Tuning a minibinder against an AraC family regulator

The target is an AraC family transcriptional regulator from Pseudomonadota.

Target sequence: MALRKFHEDPARAWSVAQLAREAALSRSGFFERFSRVMGVSPMTYLLTWRMALAKQWLCQDKMAVSEVAQRTGYGSSSTFTVAFTRHTGVSPARYGRTKTPVIAAG

Starting minibinder sequence: SLSPKQRQIIAFYKLMKEFFSPHYSLLAEQEEALKKKGGEESAALAAEARAERRQIRIQLRRLRRAERREIREIRREAQ

Computed backbone of the complex, before any changes:
Amino acid sequence: MALRKFHEDPARAWSVAQLAREAALSRSGFFERFSRVMGVSPMTYLLTWRMALAKQWLCQDKMAVSEVAQRTGYGSSSTFTVAFTRHTGVSPARYGRTKTPVIAAG
Amino acid sequence: SLSPKQRQIIAFYKLMKEFFSPHYSLLAEQEEALKKKGGEESAALAAEARAERRQIRIQLRRLRRAERREIREIRREAQ
């Protein structure tokens, strides 16, 4: 049930609380089990997932930075930009403008 | 014959397996797209996507090992 909803809307900004609810666990119970099994915190994993979605939206969908910030659950474009740059090493604007040079066949 | 706790454990692993597949696939698509763009910066970003995909694969292996262990324990308890 919940897994079908995730596949239908992977762009949804999932929270630890929402994941815990879907697993029928308390928030602390979910955190403990996730961390033990996965070796990383749920918060760290969700950050990685959100940044992967952001990269897709910036590069392939050419989405505006403000909209990407909203979809990934950041309160502002500037907050998102700081987090994205820390995670990827380049600003969202630069990431979205990365262009393929025209290369002569050789 | 499964207890509520045992059902909760099974549901957790089902949720986690369905959650990781789109993440792995997305990173693979991003790596390929960045490699096609060319240039030094895109190549570095593609290597980062490859490293992230490797990390997801490691996490998936941990998940599967833990699942096998806990499912075996559930079967033992149900006897």

All structures and binding effects here come from computation, not measurement.

A to H at position 33 in the binder is predicted to leave binding as it is. The alanine, on helix 1, only grazes target Q60, while histidine rests against it. The added contact brings no clear benefit, so the starting design remains the parent, the best design so far, on which each step builds.

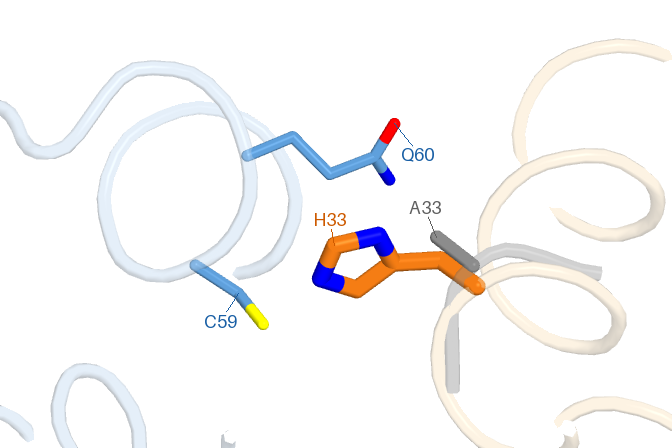
A to H at position 33, with the old side chain in gray, the new one in orange, and target C59 and Q60 in blue. In every panel, a dashed line is a polar contact in that particular model; the text follows the consensus of the predictions, so the two can differ.

Here is the prediction for H to Y at position 23: binding is down. This helix 1 histidine lies against target Y45, T48 and W49 and hydrogen bonds to Y45. Tyrosine keeps those neighbors and adds target A52, but the hydrogen bond disappears, as does the contact between binder I56 and target Y45. The bond may matter more than the extra surface, and H23 stays.

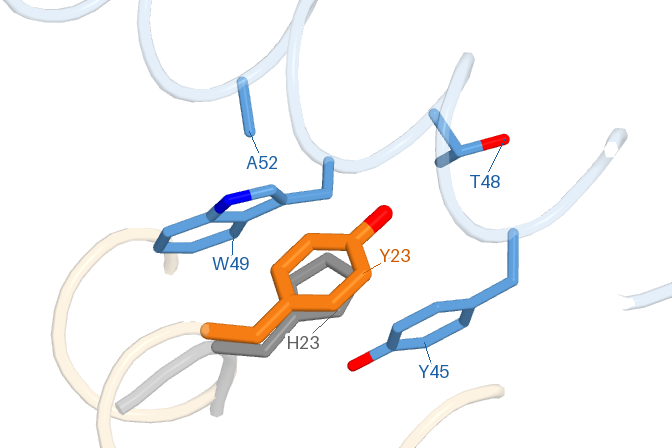
H to Y at position 23, with target Y45, T48, W49 and A52.

Computationally, the binder carrying L to F at position 15 binds less favorably than the parent. Leucine on helix 1 meets target L3 and E22, and phenylalanine also reaches target L19, A23 and F30. Binder I56 loses target Y45, however, so the larger ring may shift how the helices sit. The leucine stays.

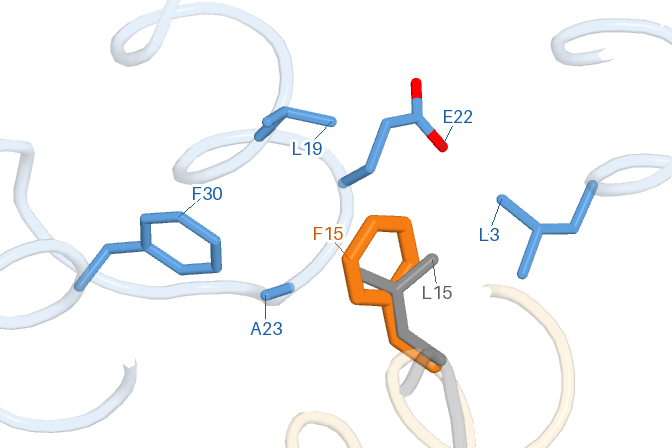
L to F at position 15, with target L3, L19, E22, A23 and F30.

Should the binder carry K to S at position 36, its affinity is expected to hold steady. The helix 1 lysine has no lasting partner on the target, and serine only brushes target P101. The parent is unchanged.

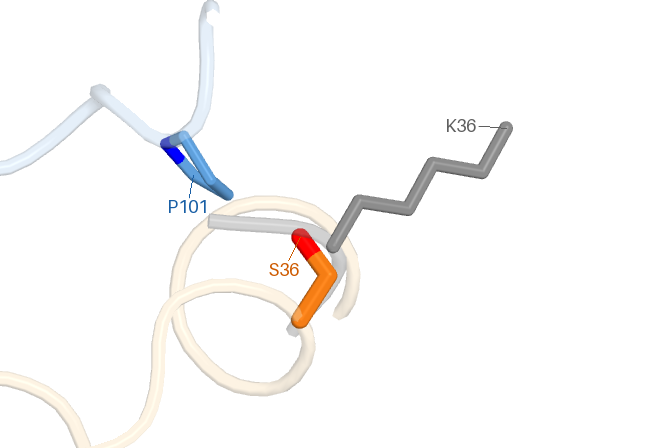
K to S at position 36, with target P101.

With the parent as the baseline, K to I at position 14 keeps predicted affinity level. Isoleucine turns a glancing touch between helix 1 and target L3 into a fuller hydrophobic contact, but that apparently adds little, and it is not kept.

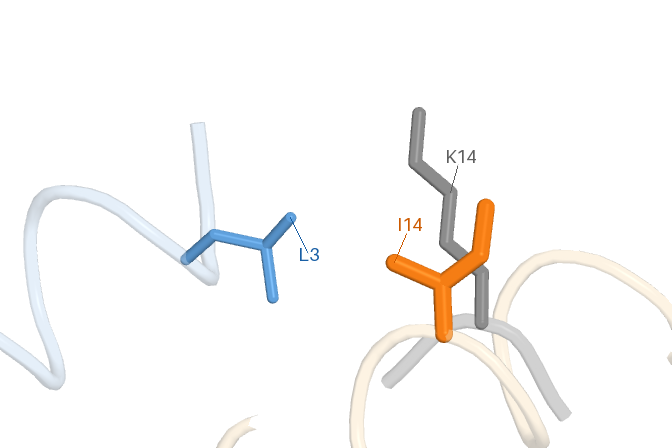
K to I at position 14, with target L3.

P to G at position 22 in the binder: predicted to be on par with the parent. Proline on helix 1 skims target H7 and W49, while glycine skims target F6. Binder I56 loses target Y45, and binder R62 loses hydrogen bonds to the backbone of target R36 and V37, at no evident net cost. Glycine is not adopted.

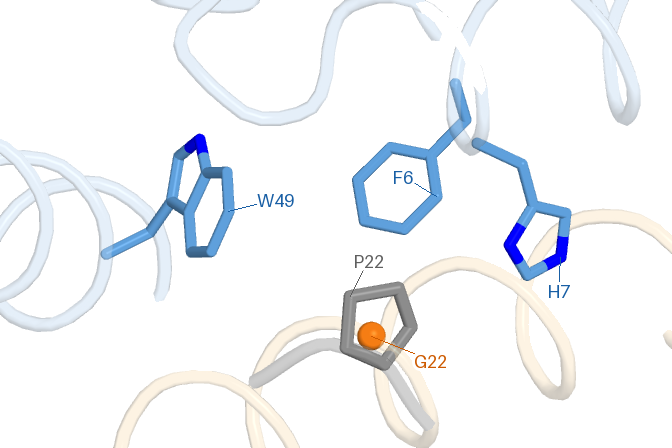
P to G at position 22, with target F6, H7 and W49.

F to L at position 19 in the binder strengthens predicted binding. The helix 1 phenylalanine sits against the target's L19, Y45 and L46, and leucine keeps only the first two. The contacts alone do not explain the gain, though a smaller, more flexible side chain may fit this hydrophobic patch more easily. This design becomes the parent.

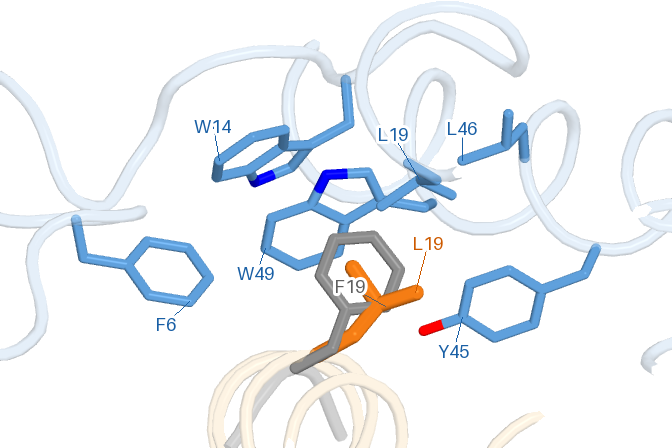
F to L at position 19, with target F6, W14, L19, Y45, L46 and W49.

The call for H to Q at position 23 is that predicted binding is down. Glutamine keeps target W49 but loses T48 and Y45, hydrogen bond included, while binder P22 settles against target W49. Being polar is apparently not enough, perhaps because histidine's ring holds its bonding atom in place. H23 stays.

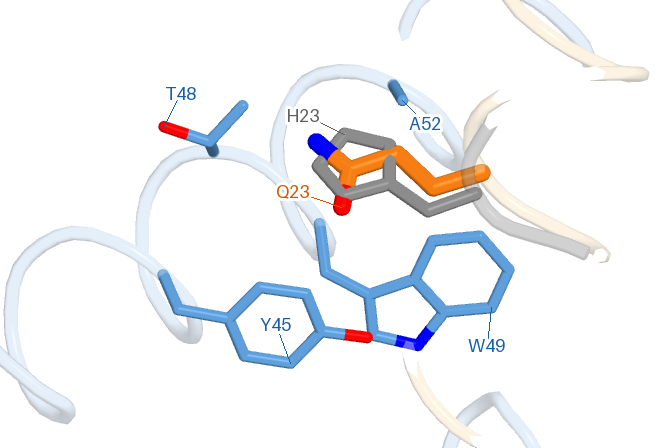
H to Q at position 23, with target Y45, T48, W49 and A52.

Computationally, the binder carrying H to W at position 23 binds far less favorably than the parent. Tryptophan still touches target Y45, T48 and W49, but without the hydrogen bond. Binder L15 and E18 gain contacts while binder R62 loses its bond to the target V37 backbone, suggesting that the bulky ring displaces the binder. Tyrosine, glutamine and tryptophan all forfeit the bond to Y45, a plausible shared cause of their losses. The parent keeps histidine.

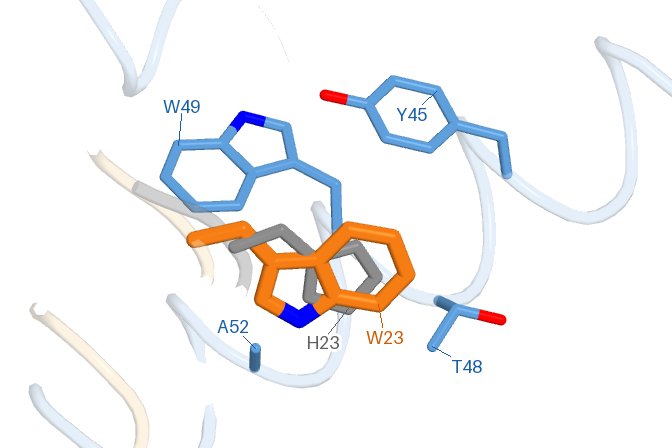
H to W at position 23, with target Y45, T48, W49 and A52.

Should the binder carry L to T at position 34, its modelled affinity holds steady. The helix 1 leucine hardly reaches target Y95, so there seems little to lose when threonine makes no stable contact. The parent stands.

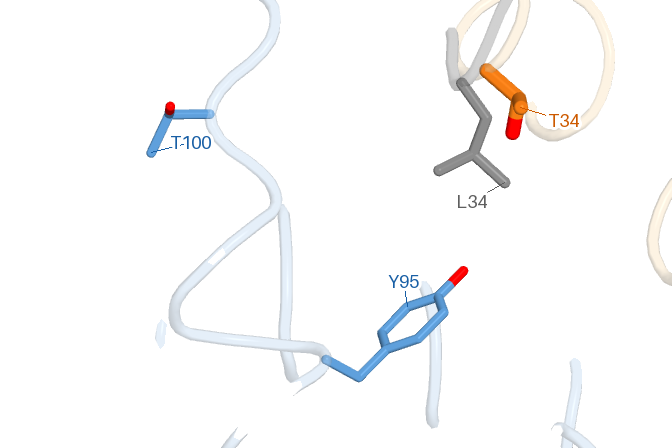
L to T at position 34, with target Y95 and T100.

Relative to the parent, I to V at position 56 keeps computed affinity at baseline. Valine, one carbon shorter, no longer reaches from helix 2 to target Y45. That contact looks dispensable, so its loss probably does not explain the earlier setbacks on its own. Valine is not kept.

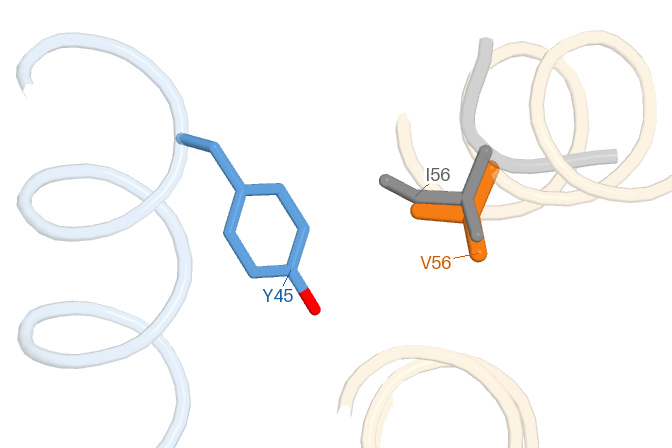
I to V at position 56, with target Y45.

E to F at position 41 in the binder: expected to match the parent. The helix 2 glutamate touches target V90 and forms a salt bridge with target R94. Phenylalanine keeps V90 and trades R94 for target T98. Binder A11 and K37 gain contacts, but K37 also nears the like charge of target K62. Gains and losses may cancel, and E41 stays.

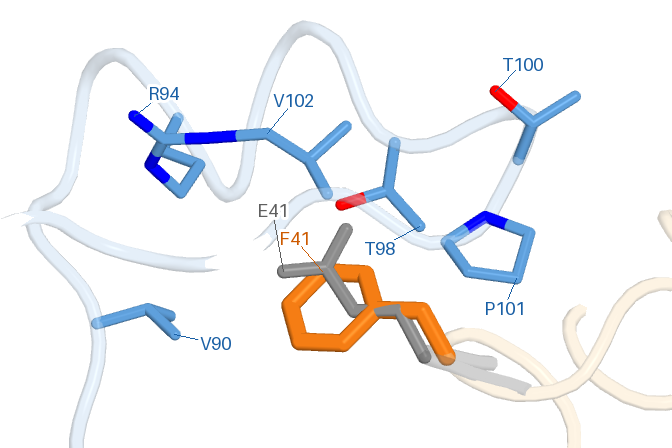
E to F at position 41, with target V90, R94, T98, T100, P101 and V102.

Q to L at position 59 in the binder is predicted to strengthen binding. Glutamine on helix 2 lies against target M38, whereas leucine meets target Y45. A nonpolar side chain plausibly suits that aromatic ring, extending the cluster that binder L19, F20 and H23 form around it. Although binder E18 loses target L3, this becomes the new parent.

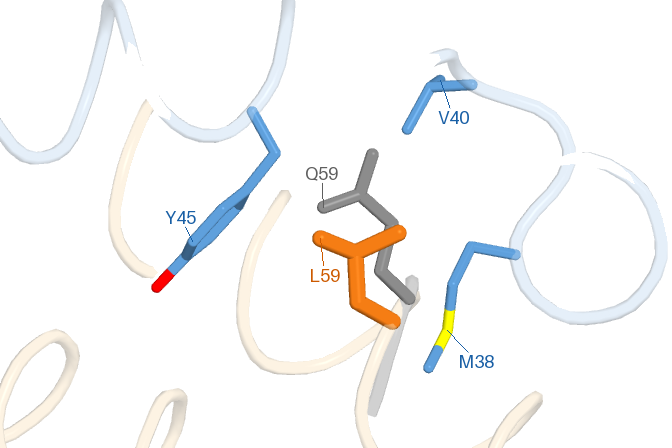
Q to L at position 59, with target M38, V40 and Y45.

Here is the prediction for E to Y at position 48: binding is flat. This helix 2 position exchanges contact with target T88 for a hydrogen bond to the backbone of target H87. The trade appears even and is not carried forward.

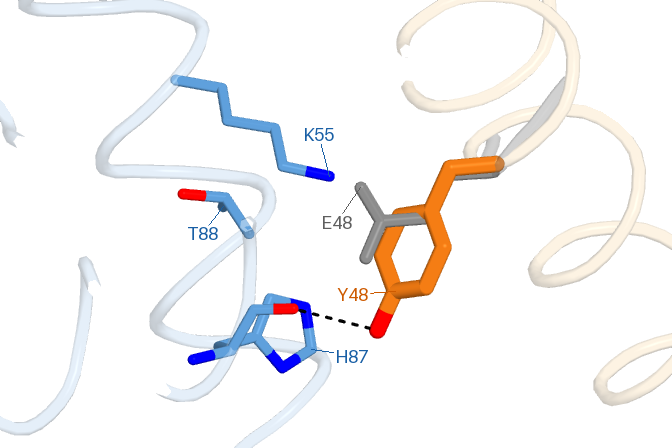
E to Y at position 48, with target K55, H87 and T88.

Computationally, the binder carrying P to Y at position 22 binds more favorably than the parent. Proline only grazes target K5, F6 and W49, while tyrosine rests on target P10 and W49. Binder L19 also gains target W49, and binder A11 replaces L15 against target A23. Since glycine made no difference in an earlier parent, the gain probably comes from adding a ring that suits proline and tryptophan surfaces, more than from removing the binder's proline. Y22 joins the parent.

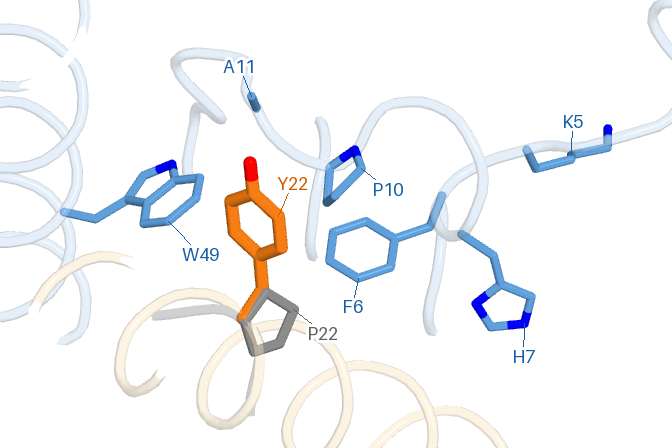
P to Y at position 22, with target K5, F6, H7, P10, A11 and W49.

Should the binder carry F to Y at position 20, its affinity is expected to fall. The helix 1 phenylalanine nestles among target F34, M38 and Y45. Tyrosine loses F34, and target M38 gains binder L59 but loses binder M16. The added hydroxyl is probably unwelcome in such nonpolar surroundings, and F20 stays.

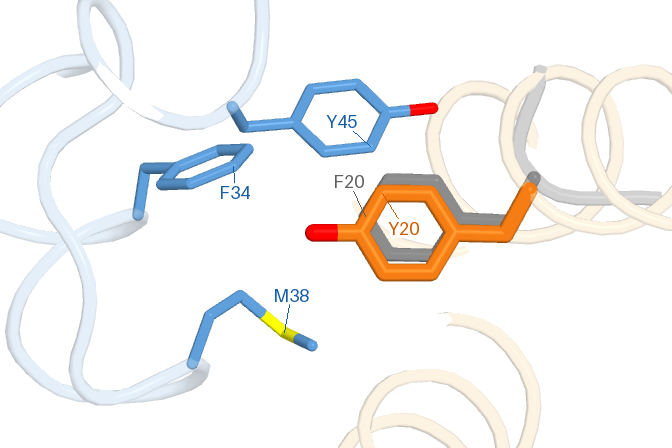
F to Y at position 20, with target F34, M38 and Y45.

With the parent as the baseline, L to I at position 19 leaves predicted affinity level. Isoleucine keeps target F6, Y45 and W49 but loses the target's L19. Either medium-sized aliphatic side chain seems to serve, and leucine is retained.

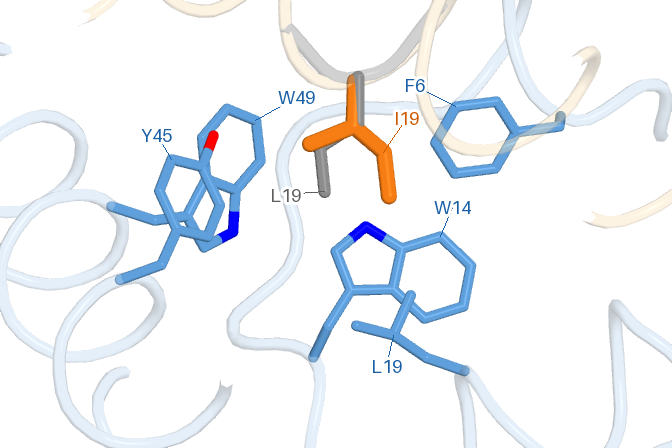
L to I at position 19, with target F6, W14, L19, Y45 and W49.

E to L at position 18 in the binder: predicted to be on par with the parent. Both side chains meet target F6 from helix 1. Binder F12 gains target L25, and binder K14 and L15 gain target L3, with no clear benefit. E18 stays.

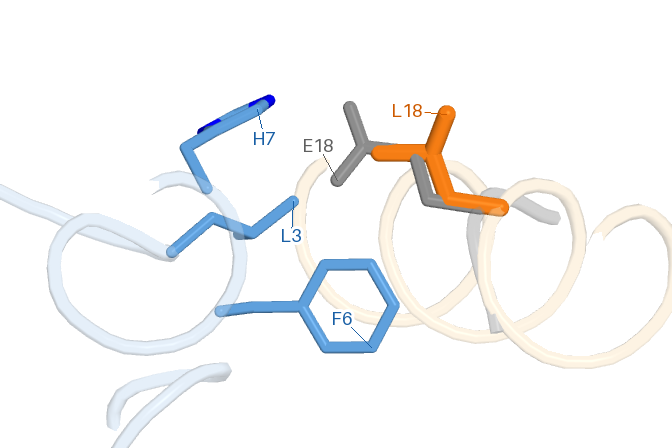
E to L at position 18, with target L3, F6 and H7.

E to Q at position 70 in the binder leaves modelled binding as it is. A salt bridge from helix 2 to target R33 becomes a hydrogen bond, suggesting that a neutral polar partner is enough. The parent is unchanged.

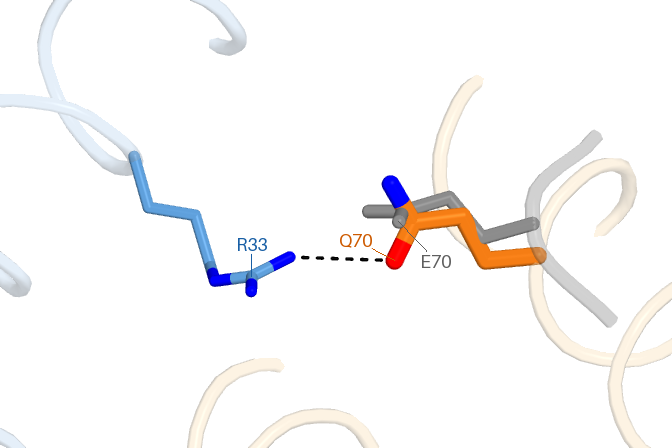
E to Q at position 70, with target R33.

The best design carries three substitutions: F to L at position 19, P to Y at position 22 and Q to L at position 59. It is predicted to bind far better than the starting design, and its interface is modelled with confidence.

Final sequence: SLSPKQRQIIAFYKLMKELFSYHYSLLAEQEEALKKKGGEESAALAAEARAERRQIRILLRRLRRAERREIREIRREAQ

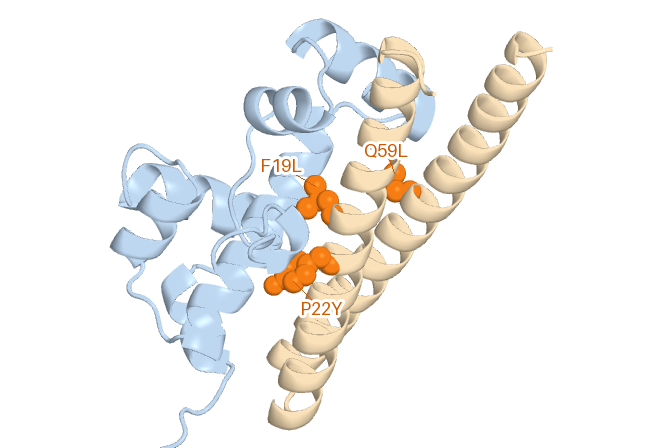
The final complex, with the target in pale blue, the binder in pale orange and the substituted side chains as orange spheres.

The predictions favor a well-fitted, mostly hydrophobic cluster around target Y45 and W49. On the binder, that means leucine or isoleucine at 19, phenylalanine at 20, tyrosine at 22, leucine at 59, and histidine at 23 with its hydrogen bond to Y45. Binder F12 and M16 extend the cluster over target F30 and F34, and binder Q8, Q30, K37 and E52 add polar contacts, though none of these was varied. The salt bridges from binder positions 41 and 70 each appear replaceable.

The predictions disfavor tyrosine, glutamine and especially tryptophan at binder position 23, phenylalanine in place of leucine at 15 or 19, and an added hydroxyl at 20. Extra contact at positions 14 and 33 brings no clear gain, so fit within the central cluster appears to matter more than touching more of the target.